# Mutating a minibinder against an Asp23/Gls24 family protein

The target is an Asp23/Gls24 family envelope stress response protein from Eubacteriales.

Target sequence: MEPKNNKATGSMKISEEVVATIVKSVLSEIEGVHSLATRPVAPSEMLMKNASLKPITIYLSADVAAIDICVNLCFGVKLKSIAEQIQQKVKDTVQDMTGIAVSKVNVFVAGAKPKEQA

Starting binder: MSRRRRALAELYRSVREGKPIARGPLPLAGEEEEEEWNVEFAIRYEPEEREGILAFIESVQREFEADEAAQ

Predicted starting complex, target first:
């Protein structure tokens, strides 16, 4: 854990890195999620200062987190079911383990991969 | 045609046309319930993966057609 503790108002006890680690752990437990993926960026988005290519991006503000997740799914899964599972489990687990409220979990589907190459 | 089916059709067309990145929204719930959290496609693929990606999109189209029929 990095020693960069922010002592700002808002009592942030948990770093973005810790939240991301929890998210990765949750995703590994969901059947149908194959792997994390970098988010592809359109040329116009590459010019934006805030563009993020990370598979998991945590936006923390005042004890509230917004979480962006980019994943490959396994072939044969039901997309609606898996996306809702990701959103619900990530929210529940992050809130339970950290106490940080999760305002949203956004899911970006980067593709599908054969399950056999796990 | 619903927004979801239109978005999937546009995504399919992008991949078939050989675009290197295929992106588009995927509203999972009814339109009024979509004010919650986003799901989007953001697909980058190699040329050899293209047929697999098309098959994936077709399977999602079939999934949502079946979902709508069950309503």

All structures and binding outcomes here come from computation rather than measurement.

## Trial 1: I43L, E63M

Here I to L at position 43 and E to M at position 63 sharply lower predicted binding. In the starting design, which remains the baseline, I43 rests on target A110 and G111, while E63 hydrogen-bonds to the backbone of target L79 and K80. Methionine is poorly suited to those bonds, but the variant cannot be placed reliably, and neither mutation can be singled out.

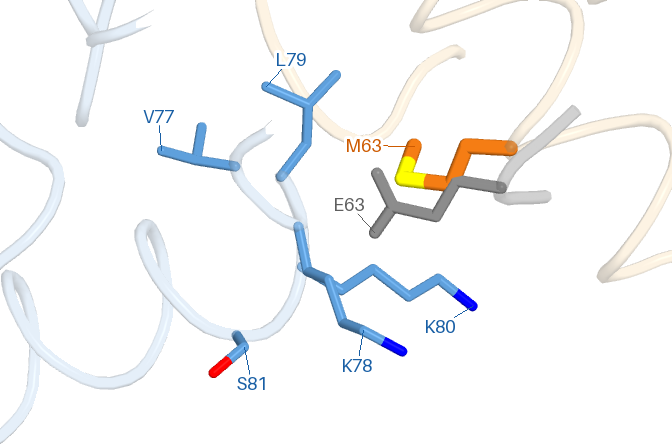
E to M at position 63 near target K78, L79 and K80, with the old side chain gray, the new orange and target residues blue. Dashes in these pictures mark polar contacts in a single prediction; some don't hold up in repeat predictions, and the text doesn't count them.

## Trial 2: E63R

A change is made to the binder: E to R at position 63. The predicted outcome is a steep decline, with no dependable model of the complex. Arginine probably forfeits glutamate's hydrogen bonds while bringing positive charge toward target K78 and K80. The baseline stands.

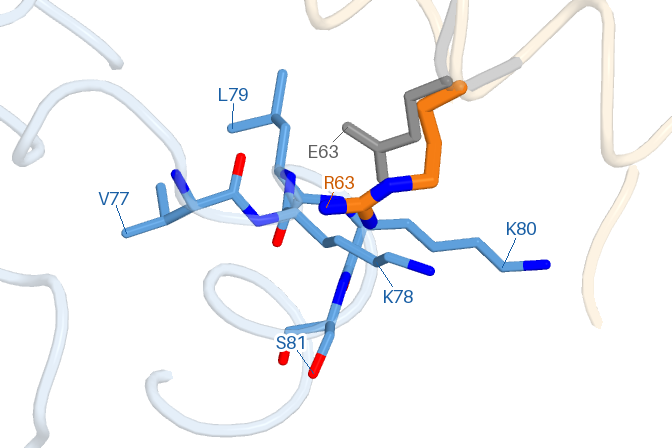
E to R at position 63, overlaid on the baseline pose near target K78 and K80.

## Trial 3: R23L, N38L, F41S, G52S

Once R to L at position 23, N to L at position 38, F to S at position 41 and G to S at position 52 are introduced, the modelled interaction weakens greatly, and all are dropped. No trustworthy structure emerges. Plausible costs include R23's salt bridge to target E45 and F41's hydrophobic packing against target L79 and V109.

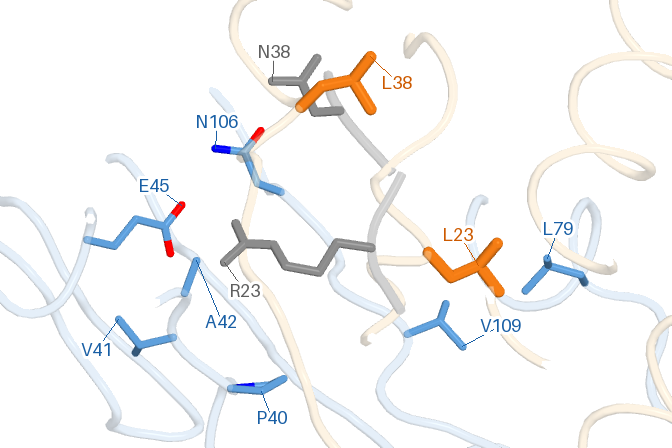
R to L at position 23 and N to L at position 38, overlaid on the baseline pose near target E45 and N106.

## Trial 4: F56L, E63L

Here F to L at position 56 and E to L at position 63 greatly lower predicted binding, leaving the binder's placement uncertain. Leucine may cover target F75, V109 and A112 less fully than the F56 ring, and it cannot reproduce E63's hydrogen bonds. Neither mutation is kept.

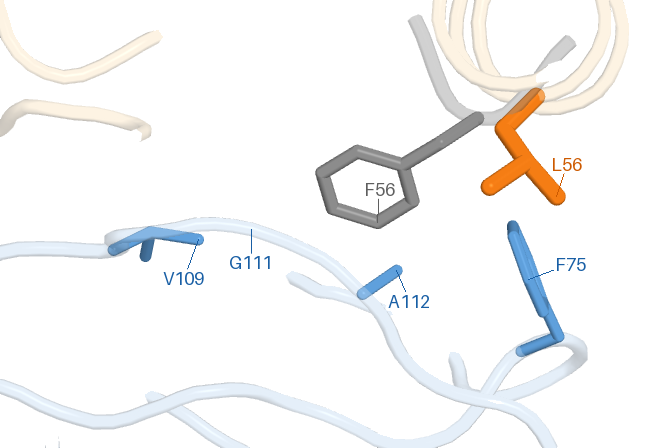
F to L at position 56, overlaid on the baseline pose near target F75 and V109.

## Trial 5: G52F

The binder receives one mutation: G to F at position 52. The predicted outcome is an improvement. Glycine only grazes target F75, whereas phenylalanine lies against F75, A112, K113 and P114, apparently filling vacant space with a broad nonpolar ring. Binder R4 also loses its proximity to the like-charged target K80. This becomes the baseline.

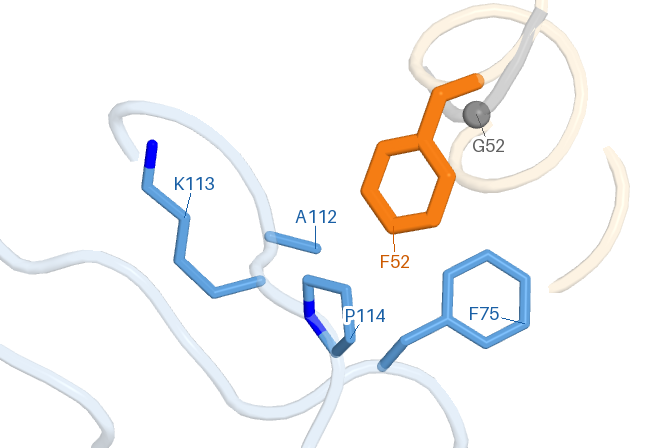
G to F at position 52, with target F75, A112, K113 and P114.

## Trial 6: E40L, R44I

Once E to L at position 40 and R to I at position 44 are introduced, the computed interaction weakens. Local contacts do not explain why: L40 keeps the backbone bonds to target V107 and V109, and I44 still meets target P40. Elsewhere, binder I21 and L26 lose their packing, suggesting a shifted fit. Both mutations are discarded.

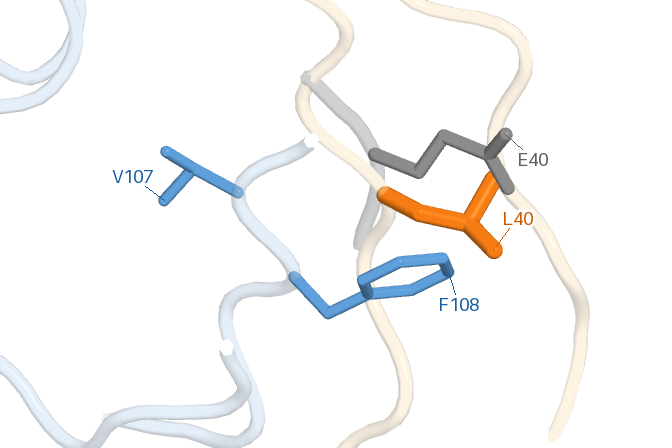
E to L at position 40, with target V107 and F108.

## Trial 7: E63W, F64Y

Here E to W at position 63 and F to Y at position 64 lower predicted binding. Tryptophan still leans on target K78 but loses the bonds to the L79 and K80 backbone, and Y64 only brushes the target K80 that F64 rests against. Aromatic bulk seems a poor substitute for those contacts, and the baseline holds.

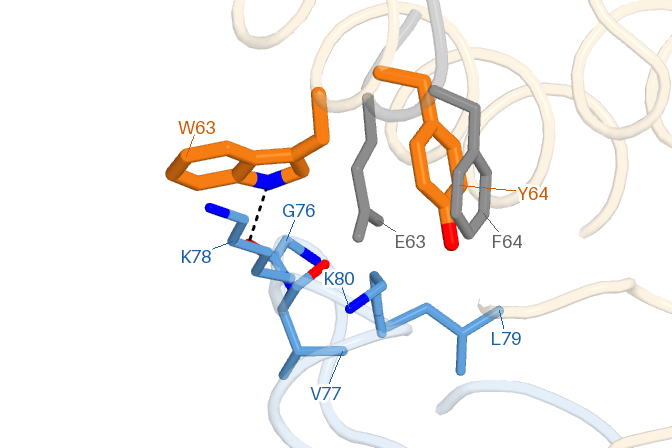
E to W at position 63 and F to Y at position 64, with target K78, L79 and K80.

## Trial 8: V60Y

One change is made: V to Y at position 60. Predicted binding declines, so valine stays. Both side chains contact target L79, but binder F64 moves from target K80 to L79. The larger ring may disturb its neighbors without reaching anything new.

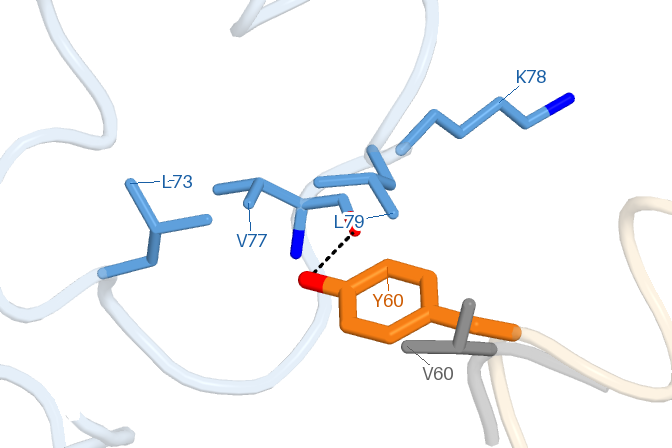
V to Y at position 60, with target L73 and L79.

## Trial 9: L26V, N38S, A42V, V60I

Once L to V at position 26, N to S at position 38, A to V at position 42 and V to I at position 60 are introduced, the modelled interaction strengthens. V42 keeps the backbone bond to target V109 and trades target F108 for R39, while I60 stays on target L79. V26 and S38 largely withdraw from the target.

Valine's preference for strands may help at position 42, as may isoleucine's extra carbon at 60, but no mutation is isolated. All four enter the baseline.

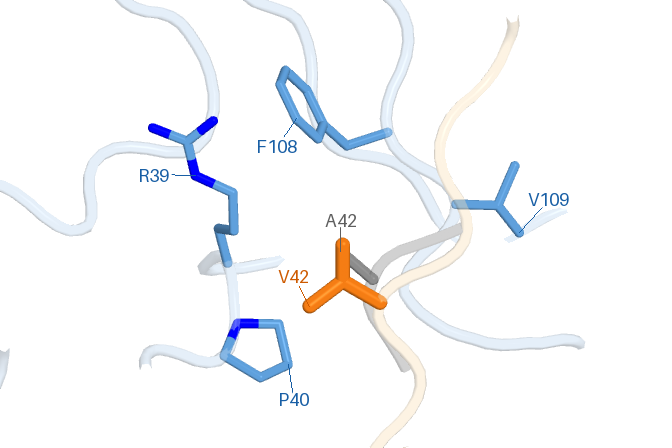
A to V at position 42, with target R39, P40, F108 and V109.

## Trial 10: P25K, W37N

Here P to K at position 25 and W to N at position 37 raise predicted binding. Position 25 has no lasting target contact before or after. At 37, tryptophan's packing against target A83 and Q87 gives way to a hydrogen bond with Q87. A small amide may suit this polar partner, though removing proline from a strand could also help. Both mutations carry forward.

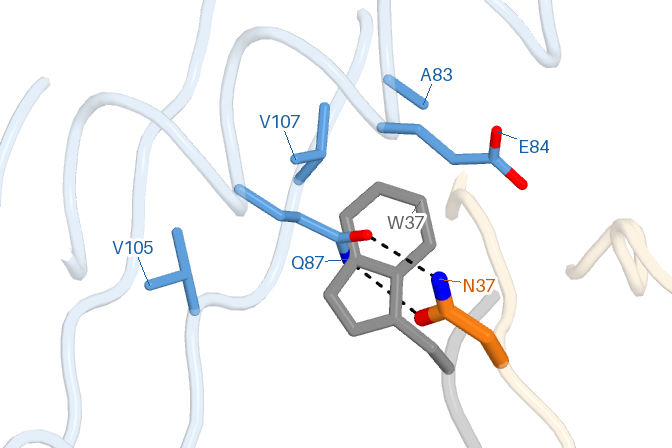
W to N at position 37, with target A83 and Q87.

## Trial 11: I43T, F56A

Two changes are made: I to T at position 43 and F to A at position 56. The predicted outcome is a large decline. T43 gains a hydrogen bond to the target V109 backbone but leaves G111. A56 retains target F75 while losing L73, V109 and A112, probably hollowing out the hydrophobic interface. The baseline is unchanged.

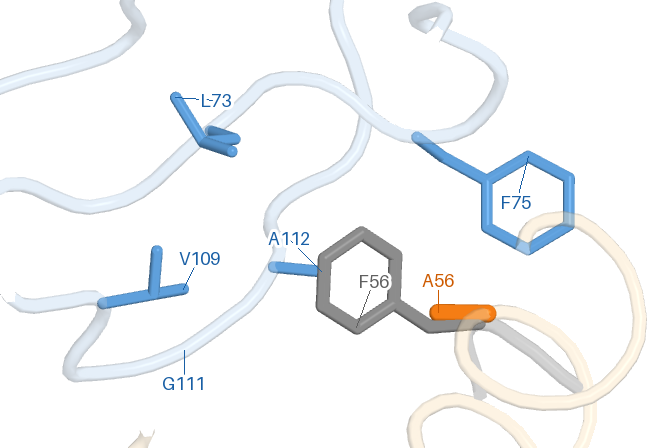
F to A at position 56, with target L73, F75, V109 and A112.

## Trial 12: F56V

Once F to V at position 56 is introduced, the computed interaction weakens. Valine reaches target F75 and A112 but no longer L73 or V109. Being hydrophobic is apparently insufficient without the size to span this patch, so phenylalanine stays.

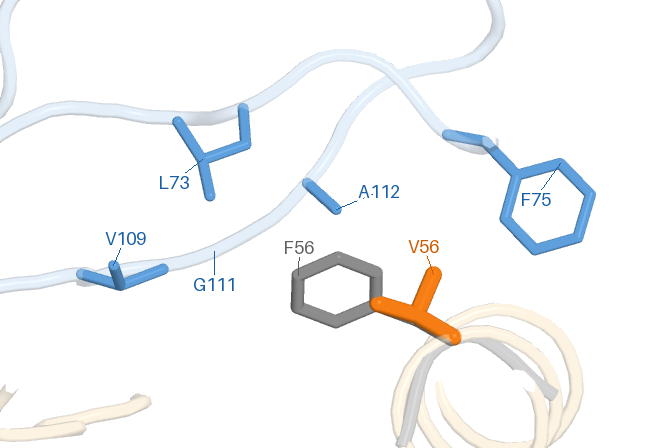
F to V at position 56, with target L73, F75, V109 and A112.

## Trial 13: E63M

Here E to M at position 63 lowers predicted binding. Methionine lies along target G76, V77 and K78, giving up the bonds to the L79 and K80 backbone. A new salt bridge from binder D67 to target K78 does not appear to compensate, and glutamate is retained.

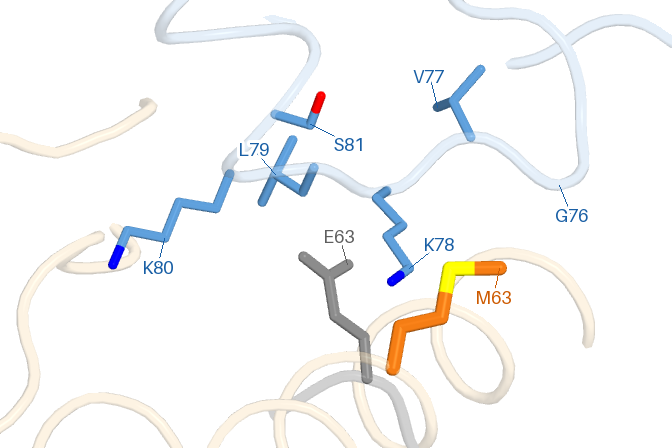
E to M at position 63, with target G76 through S81.

## Trial 14: R44A, E63D

The binder takes two mutations: R to A at position 44 and E to D at position 63. The predicted result is a decline. A44 still touches target P40 but loses arginine's bond to the V41 backbone. D63 merely skims target V77 and K78; although it keeps the charge, it seems too short for glutamate's hydrogen bonds. Neither is adopted.

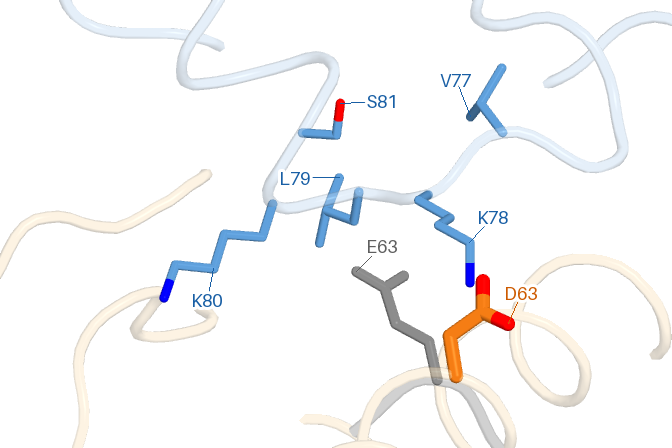
E to D at position 63, with target V77 through S81.

## Trial 15: N37S, F52Y, F56I, E63W

Once N to S at position 37, F to Y at position 52, F to I at position 56 and E to W at position 63 are introduced, the predicted interaction weakens severely. There is no reliable complex to inspect, though earlier single mutations make the loss of binder F56 and E63 a likely cause. The baseline remains.

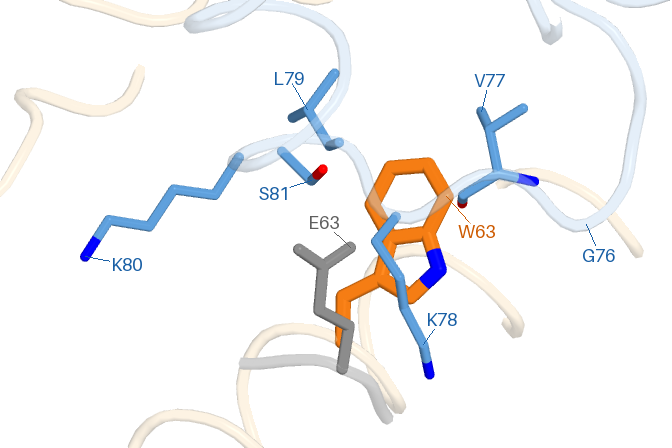
E to W at position 63, overlaid on the baseline pose near target K78, L79 and K80.

## Trial 16: E40K, F52Y, I53M, E63R

Here E to K at position 40, F to Y at position 52, I to M at position 53 and E to R at position 63 sharply lower modelled binding. K40 preserves the strand pairing and M53 reaches target G111, but Y52 loses target K113. R63 bonds to the backbone of target G76 instead of L79 and K80, and sits near target K78, where repulsion probably adds to the cost. None is kept.

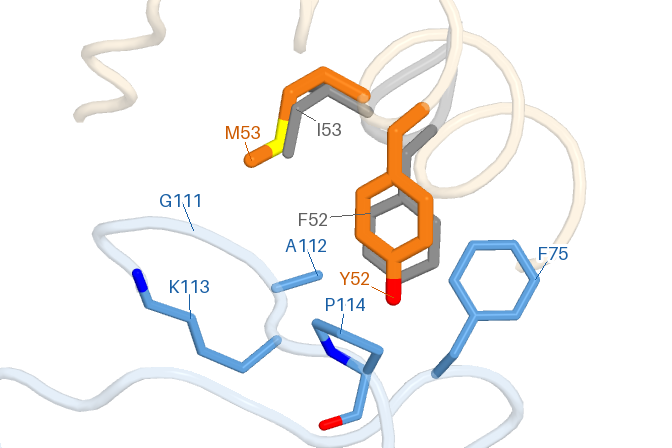
F to Y at position 52 and I to M at position 53, with target F75, G111 and K113.

## Trial 17: V42N, F52H

Two mutations are made: V to N at position 42 and F to H at position 52. The predicted outcome is a steep decline. N42 keeps its backbone bond but shifts from target P40 to R39. H52 holds only target F75, and binder F56 loses target V109. Polar side chains seem ill suited to these nonpolar surfaces, and the baseline stands.

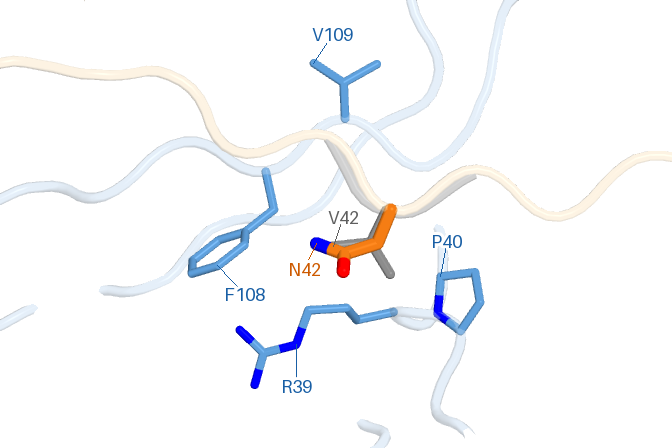
V to N at position 42, with target R39, P40 and V109.

## What the predictions favor

The best design comes from trial 10 and is predicted to bind far better than the start: MSRRRRALAELYRSVREGKPIARGKVPLAGEEEEEENSVEFVIRYEPEEREFILAFIESIQREFEADEAAQ

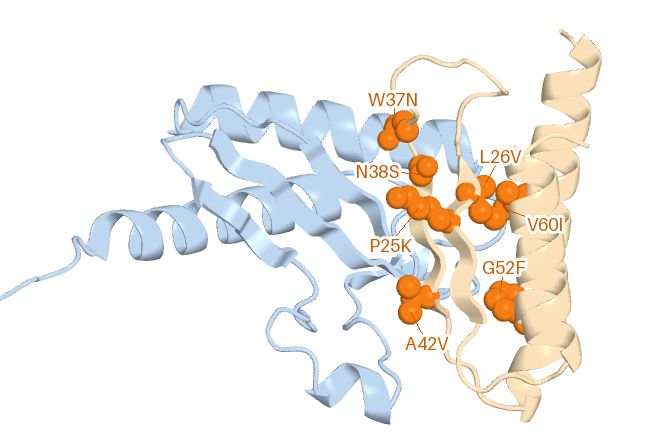
The final complex, with the target pale blue, the binder pale orange and side chains that differ from the start as orange spheres.

The predictions favor a binder strand whose backbone, at positions 40 and 42, pairs with target V107 and V109, supported by nonpolar V39, F41, V42 and I43. On the binder's second helix, phenylalanines at 52 and 56 cover the surface around target F75 and A112, while a medium aliphatic side chain at 60 meets target L79.

Position 63 favors glutamate, whose reach and hydrogen-bond acceptors appear to match the backbone of target L79 and K80. Around this core, binder R23 and E49 form salt bridges with target E45 and K113, and binder N37 and R44 hydrogen-bond to target Q87 and the V41 backbone.

The models argue against shrinking position 56, placing tyrosine at 60 or replacing E63, especially with a positive charge. Polar replacements at 41, 42, 43 and 52 also look unfavorable, though that evidence comes only from combined mutations.